Substitutions in an antibody Fv directed at an Acinetobacter plasmid stabilization system protein

The binder covers a surface of helices, strands and loops on the Acinetobacter plasmid stabilization system protein, where hydrophobic side chains lie among charged ones. All structures and binding effects here are computed rather than measured.

Target: MKVIFTKQAENDLEQIADFIALDNPIRALSFIKELEQKSLAIADMPKAFPIVSELPELNIRRRVYQNYSIFFCIEVEGIFIVRILNSTMNYTALFES

Starting Fv: VH: EVQLVESGGGLVQPGGSLRLSCAASGFTFKFYTMHWVRQAPGKGLEWVASIQVFYGDTSYADSVKGRFTISADTSKNTAYLQMNSLRAEDTAVYYCARETNSEDVGGRNSYFDYWGQGTLVTVSS VL: DIQMTQSPSSLSASVGDRVTITCRASQSISSYLAWYQQKPGKAPKLLIYSASSLQSGVPSRFSGSRSGTDFTLTISSLQPEDFATYYCQQYKSLPLTFGQGTKVEIK

Backbone model:
């Protein structure tokens, strides 16, 4: 099952990289690669990660890695990475808009 | 198989309105960015508008801002272009096109891997 | 806005010829350039993305290259089905912009 990054997920990764690179450009690159690898590894057991209970009708699942949450959906076409956000963010408002 | 089918073109007077539809199938419509691109008779291609379907984020060419509205209905897998205050220079074949998504991190993807057949809009008195 | 200038605007060629079409960006666009083929009465078809990557199902006689802000589409041995109009498109920034097109005609 393939993993597909949506346009907004790509933008999220770019923003995370830019934020980290203010102090540590080498770590920004390595951390984005870690997030990519954790996203790709979802395909091994995608249903092992819980559905976001606050928004059950969207069938969005979440994988946590360090201070970040990788939000994804399982579809016929593949696994879509929808957002990658800091875990402290009020993400439910972002999906409701 | 991916398909995009435009409809709603026709003849309209200057100042009139028309709504175009783009029926999509064969892919997960809600997670793609859809575009309208137009081509005046005998002329080149001009990008018109885009929508990130799931998020509702839209962008417009300056030539159509304030007159055209792009929208999408995920329950019908259909994108729309509402065209108001039409002018003679809006006469064109209107294509809907799908922006690809990435399997790799770090690429820019605002190119179009699938296009519909186009629908003709003629603005003439 | 980023302007894309295509040359030539038209050319005549014979089956088997090597054909070269160029596109110049008004500012740096990195490799964010696509090439499309369009036949009369048909929608454009993607040939090349990222300046040089061949889209799936496109014949290997098509190739793309970049030198700074200059981009080239090459058809190594022109076939009868290659007579069409070709467009470049930048996708570095909005608004997305196309070259004016190059019509390839039979000689």
């Amino acid at each position: 099952m393939k993993v597909i990054f949506t346009k907004q997920a790509e933008n999220d990764l770019e923003q995370i990289a830019d934020f980290i690179a203010l102090d540590n450009p080498i770590r920004a690159l390595s951390f984005i690669k870690e997030l990519e690898q954790k996203s790709l590894a979802i395909a091994d057991m995608p249903k092992a990660f819980p559905i976001v209970s606050e928004l059950p009708e969207l069938n969005i699942r979440r994988r946590v890695y360090q201070n970040y949450s990788i939000f994804f959906c399982i579809e016929v076409e593949g696994i879509f990475i929808v957002r990658i956000l800091n875990s402290t963010m009020n993400y439910t408002a972002l999906f409701e808009s | 198989e991916v398909q995009l089918v435009e409809s709603g073109g026709g003849l309209v007077q200057p100042g009139g309105s028309l709504r175009l539809s783009c029926a999509a199938s064969g892919f997960t419509f809600k997670f793609y960015t859809m575009h309208w691109v137009r081509q005046a008779p005998g002329k080149g291609l001009e990008w018109v508008a885009s929508i990130q379907v799931f998020y509702g984020d839209t962008s417009y060419a300056d030539s159509v801002k304030g007159r055209f509205t792009i929208s999408a209905d995920t329950s019908k897998n259909t994108a729309y272009l509402q065209m108001n205050s039409l002018r003679a220079e809006d006469t064109a074949v209107y294509y809907c096109a799908r922006e690809t998504n990435s399997e790799d991190v770090g690429g820019r993807n605002s190119y179009f891997d699938y296009w519909g057949q186009g629908t003709l809009v003629t603005v003439s008195s | 806005d980023i302007q894309m200038t295509q040359s030539p605007s038209s050319l005549s060629a014979s089956v088997g010829d090597r054909v070269t079409i160029t596109c110049r960006a008004s500012q740096s666009i990195s490799s964010y350039l696509a090439w499309y083929q369009q036949k009369p009465g048909k929608a454009p078809k993607l040939l090349i993305y990222s300046a040089s990557s061949l889209q799936s199902g496109v014949p290997s006689r098509f190739s793309g290259s970049r030198s700074g802000t200059d981009f080239t589409l090459t058809i190594s041995s022109l076939q009868p089905e290659d007579f069409a109009t070709y467009y470049c498109q930048q996708y570095k920034s909005l608004p997305l912009t196309f070259g004016q097109g190059t019509k390839v005609e039979i000689k």

Numbering is sequential along each chain. The starting contacts come from the heavy-chain loops, not the light-chain ones. CDR-H1 lies over target Glu75, Glu77 and Phe80, CDR-H2 reaches Gln8 and Val82, and CDR-H3 runs along Lys2 to Glu10. Each mutant is made from the running best, initially the starting design.

1. The predicted outcome of heavy-chain S110W is a large loss of binding. Serine hydrogen-bonds to target Lys7, whereas tryptophan only packs against it. Heavy-chain Ser102 gains a hydrogen bond to target Glu10, but heavy-chain Lys30 and Tyr32 lose their links to target Glu75 and Glu77, suggesting that the bulky ring shifts the Fv.

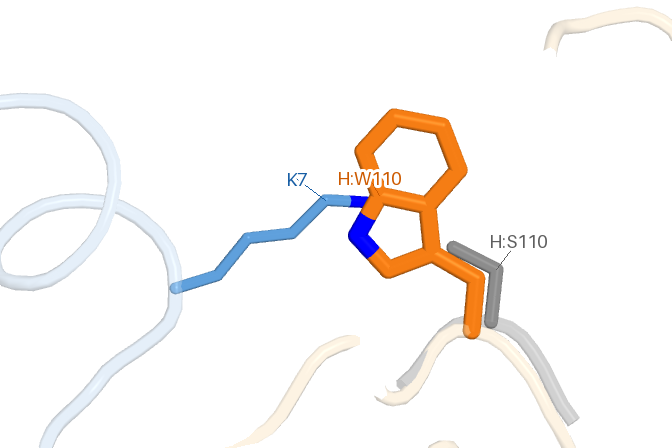
Heavy-chain S110W beside target Lys7, with the old side chain gray, the new one orange and target residues blue. Throughout, dashed lines are the polar contacts of just the one model drawn; the text goes by what most predictions agree on, which may be fewer bonds.

2. On this prediction, heavy-chain T28V would make binding much weaker. Threonine, in CDR-H1, packs against target Glu75 and Phe80 and hydrogen-bonds to Glu77 through both backbone and side chain. The mutant cannot be placed reliably. Valine has nearly the same shape, so the missing hydroxyl is the likely cause.

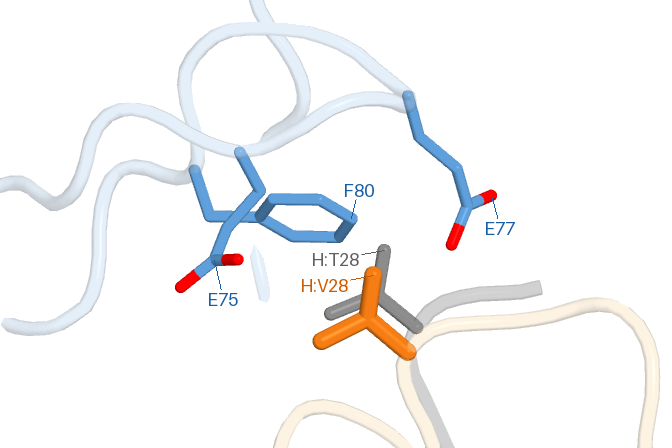
Heavy-chain T28V with target Glu75, Glu77 and Phe80.

3. Heavy-chain E99K with E103Y counts as a heavy loser for predicted binding. These CDR-H3 glutamates form salt bridges with target Lys7 and Lys2, respectively. Both acids disappear, and the new lysine may repel target Lys7. No dependable complex emerges, and the blame cannot be divided.

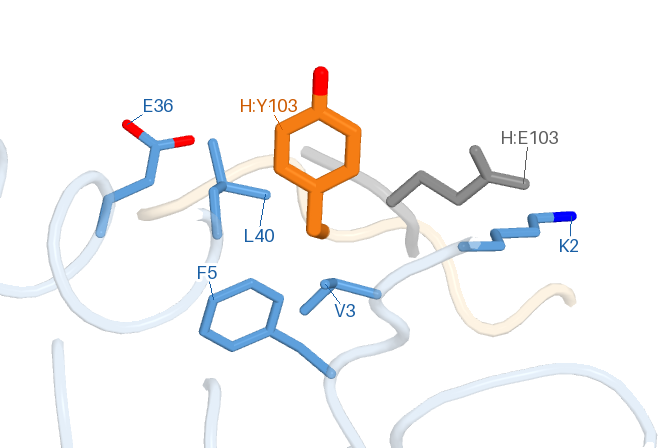
Heavy-chain E103Y with target Lys2, Val3, Phe5, Glu36 and Leu40.

4. Relative to the running best, heavy-chain Y55D with E103Y makes the modelled interaction much weaker. The tyrosine in CDR-H2 packs against target Gln8 and Arg83 and hydrogen-bonds to the Val82 backbone. Its ring is removed along with the acid that pairs with target Lys2. The binding geometry becomes uncertain, and either substitution could be responsible.

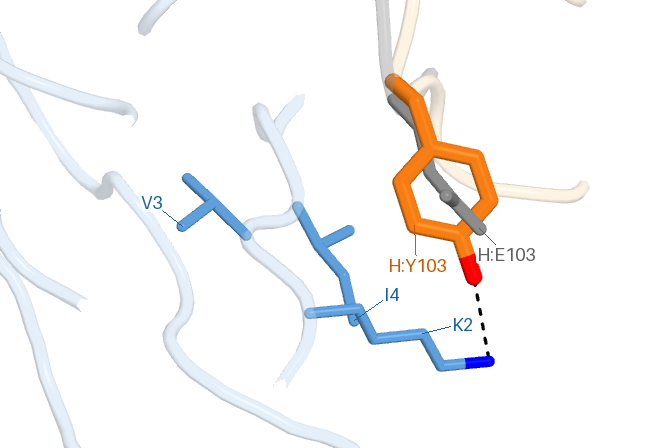
Heavy-chain E103Y with target Lys2, Val3 and Ile4.

5. Heavy-chain Y55F with N101D: a much worse binder, by prediction. Phenylalanine lacks the hydroxyl that reaches the target Val82 backbone, while aspartate puts a charge where asparagine packs against target Ile4. Burying that charge could be costly, but without a trustworthy model of the complex this remains conjecture.

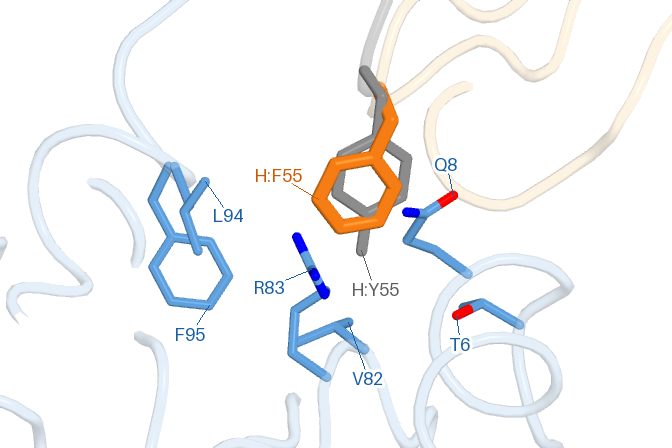
Heavy-chain Y55F with target Gln8, Val82, Arg83, Leu94 and Phe95.

6. The heavy-chain D104T mutant is expected to bind the target better. The aspartate in CDR-H3 only grazes target Glu10 and Glu36; threonine does likewise and also brushes Phe5. Neighbouring heavy-chain Glu103 now packs against target Lys2. A small, neutral residue plausibly fits while easing repulsion from the target's glutamates. This mutant becomes the running best.

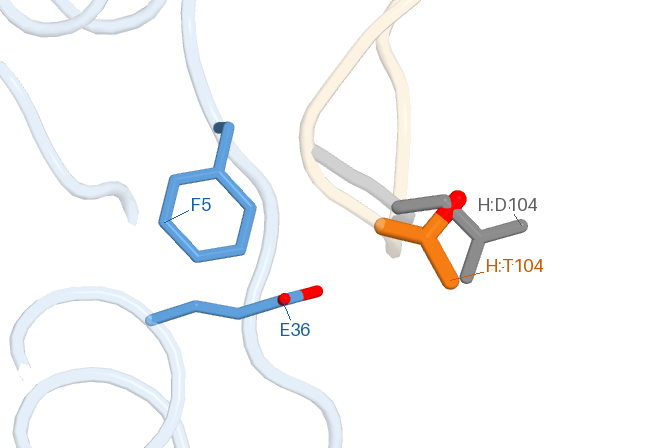
Heavy-chain D104T with target Phe5 and Glu36.

7. The computed outcome of heavy-chain F27S is a large loss of binding. Both residues make only glancing contact with target Glu77. Yet heavy-chain Lys30 loses its salt bridge to target Glu75, and heavy-chain Tyr32 stops packing against target Glu77. The phenylalanine probably supports the shape of CDR-H1.

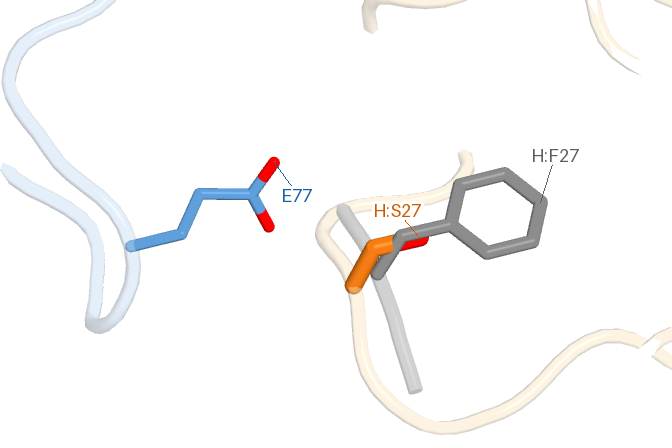
Heavy-chain F27S beside target Glu77.

8. On this prediction, heavy-chain Y55G with N101M would make binding weaker. Methionine extends the packing from target Ile4 to Thr6 and Phe80. Glycine, however, gives up the tyrosine's packing and hydrogen bond, merely skimming target Gln8 and Ser97, and heavy-chain Glu99 stops packing against target Lys7. The losses apparently outweigh the gains.

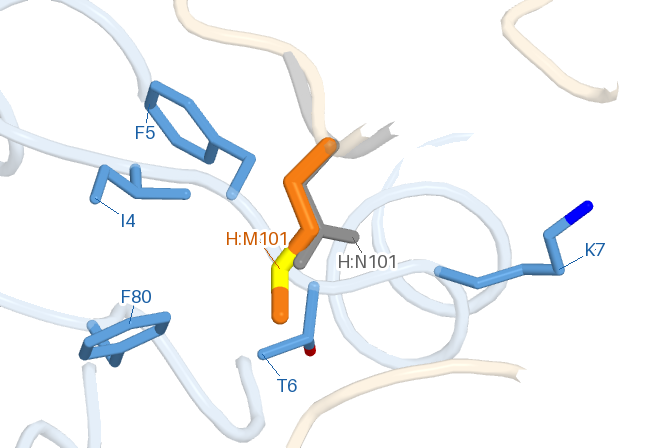
Heavy-chain N101M with target Ile4, Phe5, Thr6, Lys7 and Phe80.

9. Heavy-chain Y55N with S102N counts as about neutral for predicted binding. Heavy-chain Asn55 trades the tyrosine's contacts for a hydrogen bond to target Gln8. Heavy-chain Asn102 keeps the backbone pairing with target Phe5 and adds a hydrogen bond to Glu10. These may offset the losses, which include the salt bridge to target Glu75 and packing against Lys2. Neither substitution is kept.

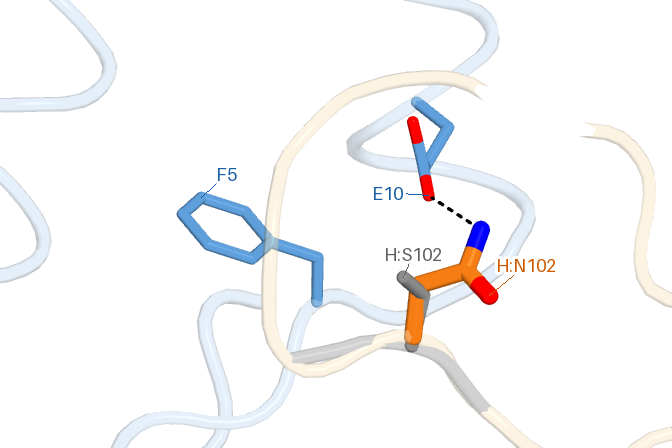
Heavy-chain S102N with target Phe5 and Glu10.

10. Relative to the running best, heavy-chain E103V with V105W makes the computed interaction far weaker. The new valine forfeits the salt bridge and packing with target Lys2. Tryptophan retains target Leu13 and Glu36 and reaches Glu10 and Ile32, but leaves Phe5. The hydrogen bond to target Glu10 passes from the heavy-chain Gly106 backbone to heavy-chain Ser102. Lost charge pairing, excess bulk or both may be responsible.

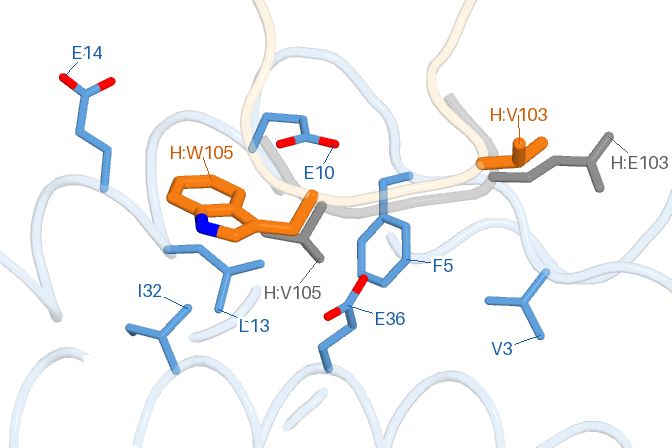
Heavy-chain V105W and E103V with target Val3, Phe5, Glu10, Leu13, Ile32 and Glu36.

11. Heavy-chain T28F: a far worse binder, as modelled. No reliable arrangement of the complex is found. Like valine, phenylalanine cannot supply the side-chain hydrogen bond to target Glu77, and its ring may also crowd target Glu75 and Phe80.

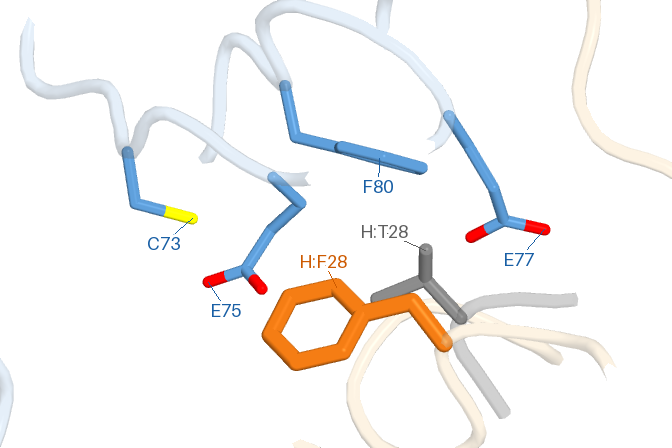
Heavy-chain T28F with target Cys73, Glu75, Glu77 and Phe80.

12. The heavy-chain F27P and Y32H mutant is expected to bind much worse. Proline removes the ring that seems to support CDR-H1. Histidine shortens a side chain that hydrogen-bonds to target Glu77 and packs against it and Phe80. The Fv's placement is uncertain, and the two effects cannot be separated.

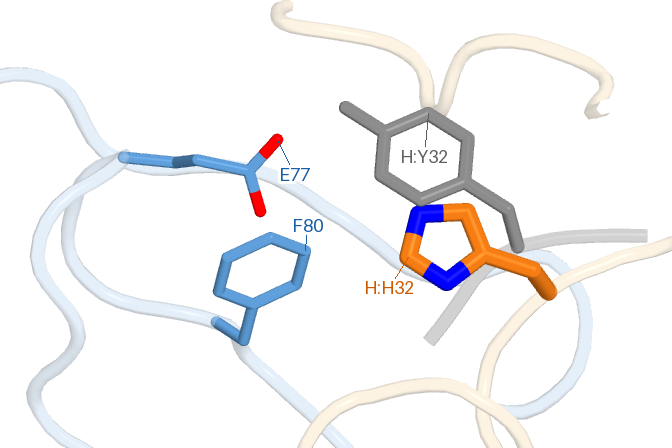
Heavy-chain Y32H with target Glu77 and Phe80.

13. The predicted outcome of heavy-chain Q52R with T104K is a large loss of binding. Arginine, in CDR-H2, keeps the glutamine's packing against target Lys7 and adds a hydrogen bond to Gln8. Lysine makes the same faint contacts as threonine. These contacts do not explain the loss, although repulsion between the arginine and target Lys7 is possible.

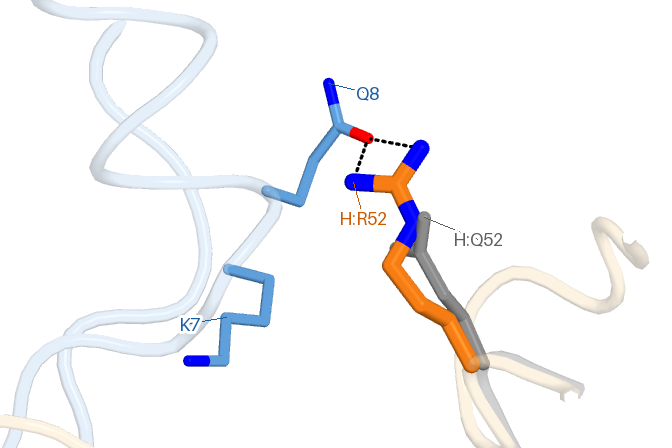
Heavy-chain Q52R with target Lys7 and Gln8.

14. On this prediction, heavy-chain Q52E would leave binding about the same. Glutamate packs against target Lys7 as the similarly shaped glutamine does, without forming a salt bridge. A nearby opposite charge seems insufficient by itself, and glutamine stays.

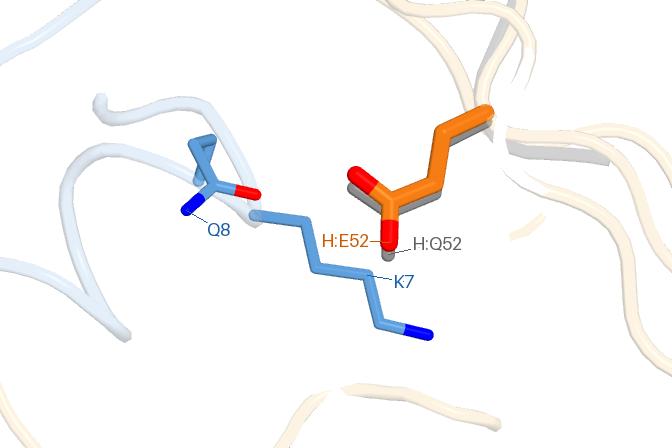
Heavy-chain Q52E with target Lys7 and Gln8.

15. Heavy-chain Y55M with D57I counts as a winner for predicted binding. Methionine loses the hydrogen bond to target Val82 but keeps the packing against Gln8 and Arg83 and reaches Leu94. Isoleucine, like aspartate, just brushes target Gln8, while heavy-chain Thr33 now packs against target Lys7. Flexible hydrophobic packing may help, though neither substitution can be credited alone. Both enter the running best.

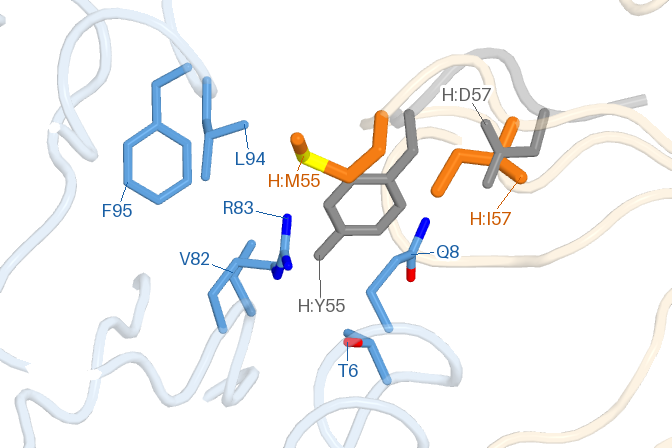
Heavy-chain Y55M and D57I with target Gln8, Val82, Arg83, Leu94 and Phe95.

16. Relative to the running best, heavy-chain F31I with T104R makes the modelled interaction much weaker. The phenylalanine in CDR-H1 nestles among target Thr6, Cys73, Glu75, Phe80 and Val82. Isoleucine may fill that space poorly, and arginine may be too long for the threonine's site. With no credible complex, neither explanation is established.

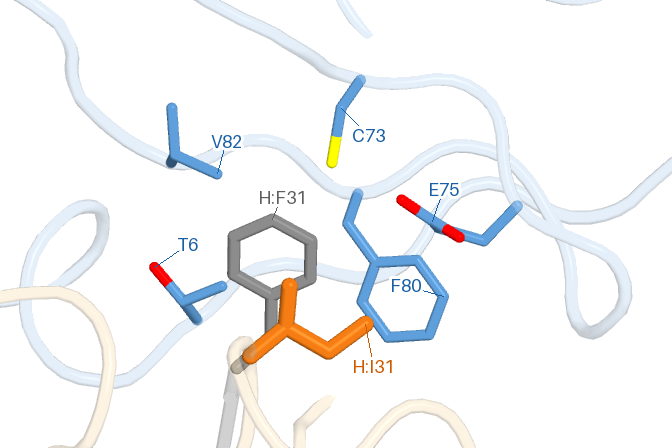
Heavy-chain F31I with target Thr6, Cys73, Glu75, Phe80 and Val82.

17. Heavy-chain T33Y: a much worse binder, by computation. Tyrosine packs against target Lys7, as threonine does, but heavy-chain Phe31, Gln52 and Met55 lose their packing against target Thr6, Lys7 and Gln8, respectively. The larger ring probably pushes these neighbours away from the target.

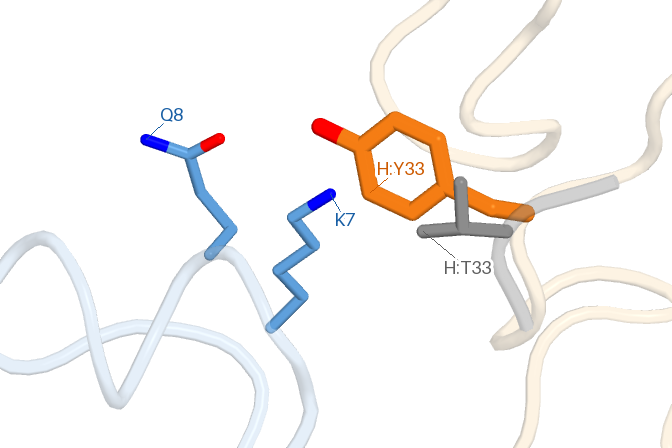
Heavy-chain T33Y with target Lys7 and Gln8.

The best design overall is mutant 15, carrying heavy-chain Y55M, D57I and D104T. It is predicted to bind far better than the starting design, and its interface is modelled with confidence.

Final Fv: VH: EVQLVESGGGLVQPGGSLRLSCAASGFTFKFYTMHWVRQAPGKGLEWVASIQVFMGITSYADSVKGRFTISADTSKNTAYLQMNSLRAEDTAVYYCARETNSETVGGRNSYFDYWGQGTLVTVSS VL: DIQMTQSPSSLSASVGDRVTITCRASQSISSYLAWYQQKPGKAPKLLIYSASSLQSGVPSRFSGSRSGTDFTLTISSLQPEDFATYYCQQYKSLPLTFGQGTKVEIK

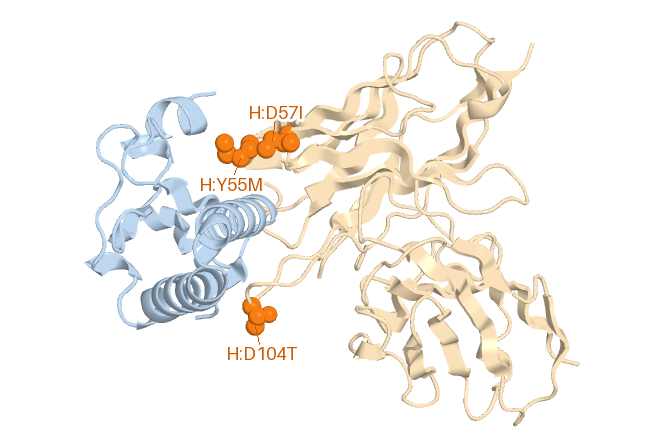
The final complex, with the target pale blue, the binder pale orange and side chains that differ from the start as orange spheres.

Against target Glu75, Glu77 and Phe80, the predictions favor an intact heavy-chain CDR-H1: a hydroxyl at Thr28, a positive charge at Lys30, and aromatic rings at Phe31 and Tyr32, apparently supported by Phe27. Around target Val82, Arg83, Leu94 and Phe95, they favor hydrophobic packing from heavy-chain Phe54 and Met55, the latter tested only with Ile57.

In heavy-chain CDR-H3, the favored pattern retains Glu99 and Glu103 opposite target Lys7 and Lys2, the Ser102 backbone paired with target Phe5, and compact Val105 against target Leu13. Heavy-chain position 104, near target Glu10 and Glu36, does best with small, neutral threonine.

The predictions disfavor large rings at heavy-chain positions 33 and 110, beside target Lys7, and nonpolar residues at heavy-chain position 28. They also caution against removing the CDR-H3 salt bridges or adding positive charges at heavy-chain positions 52, 99 and 104, although that evidence comes only from paired substitutions.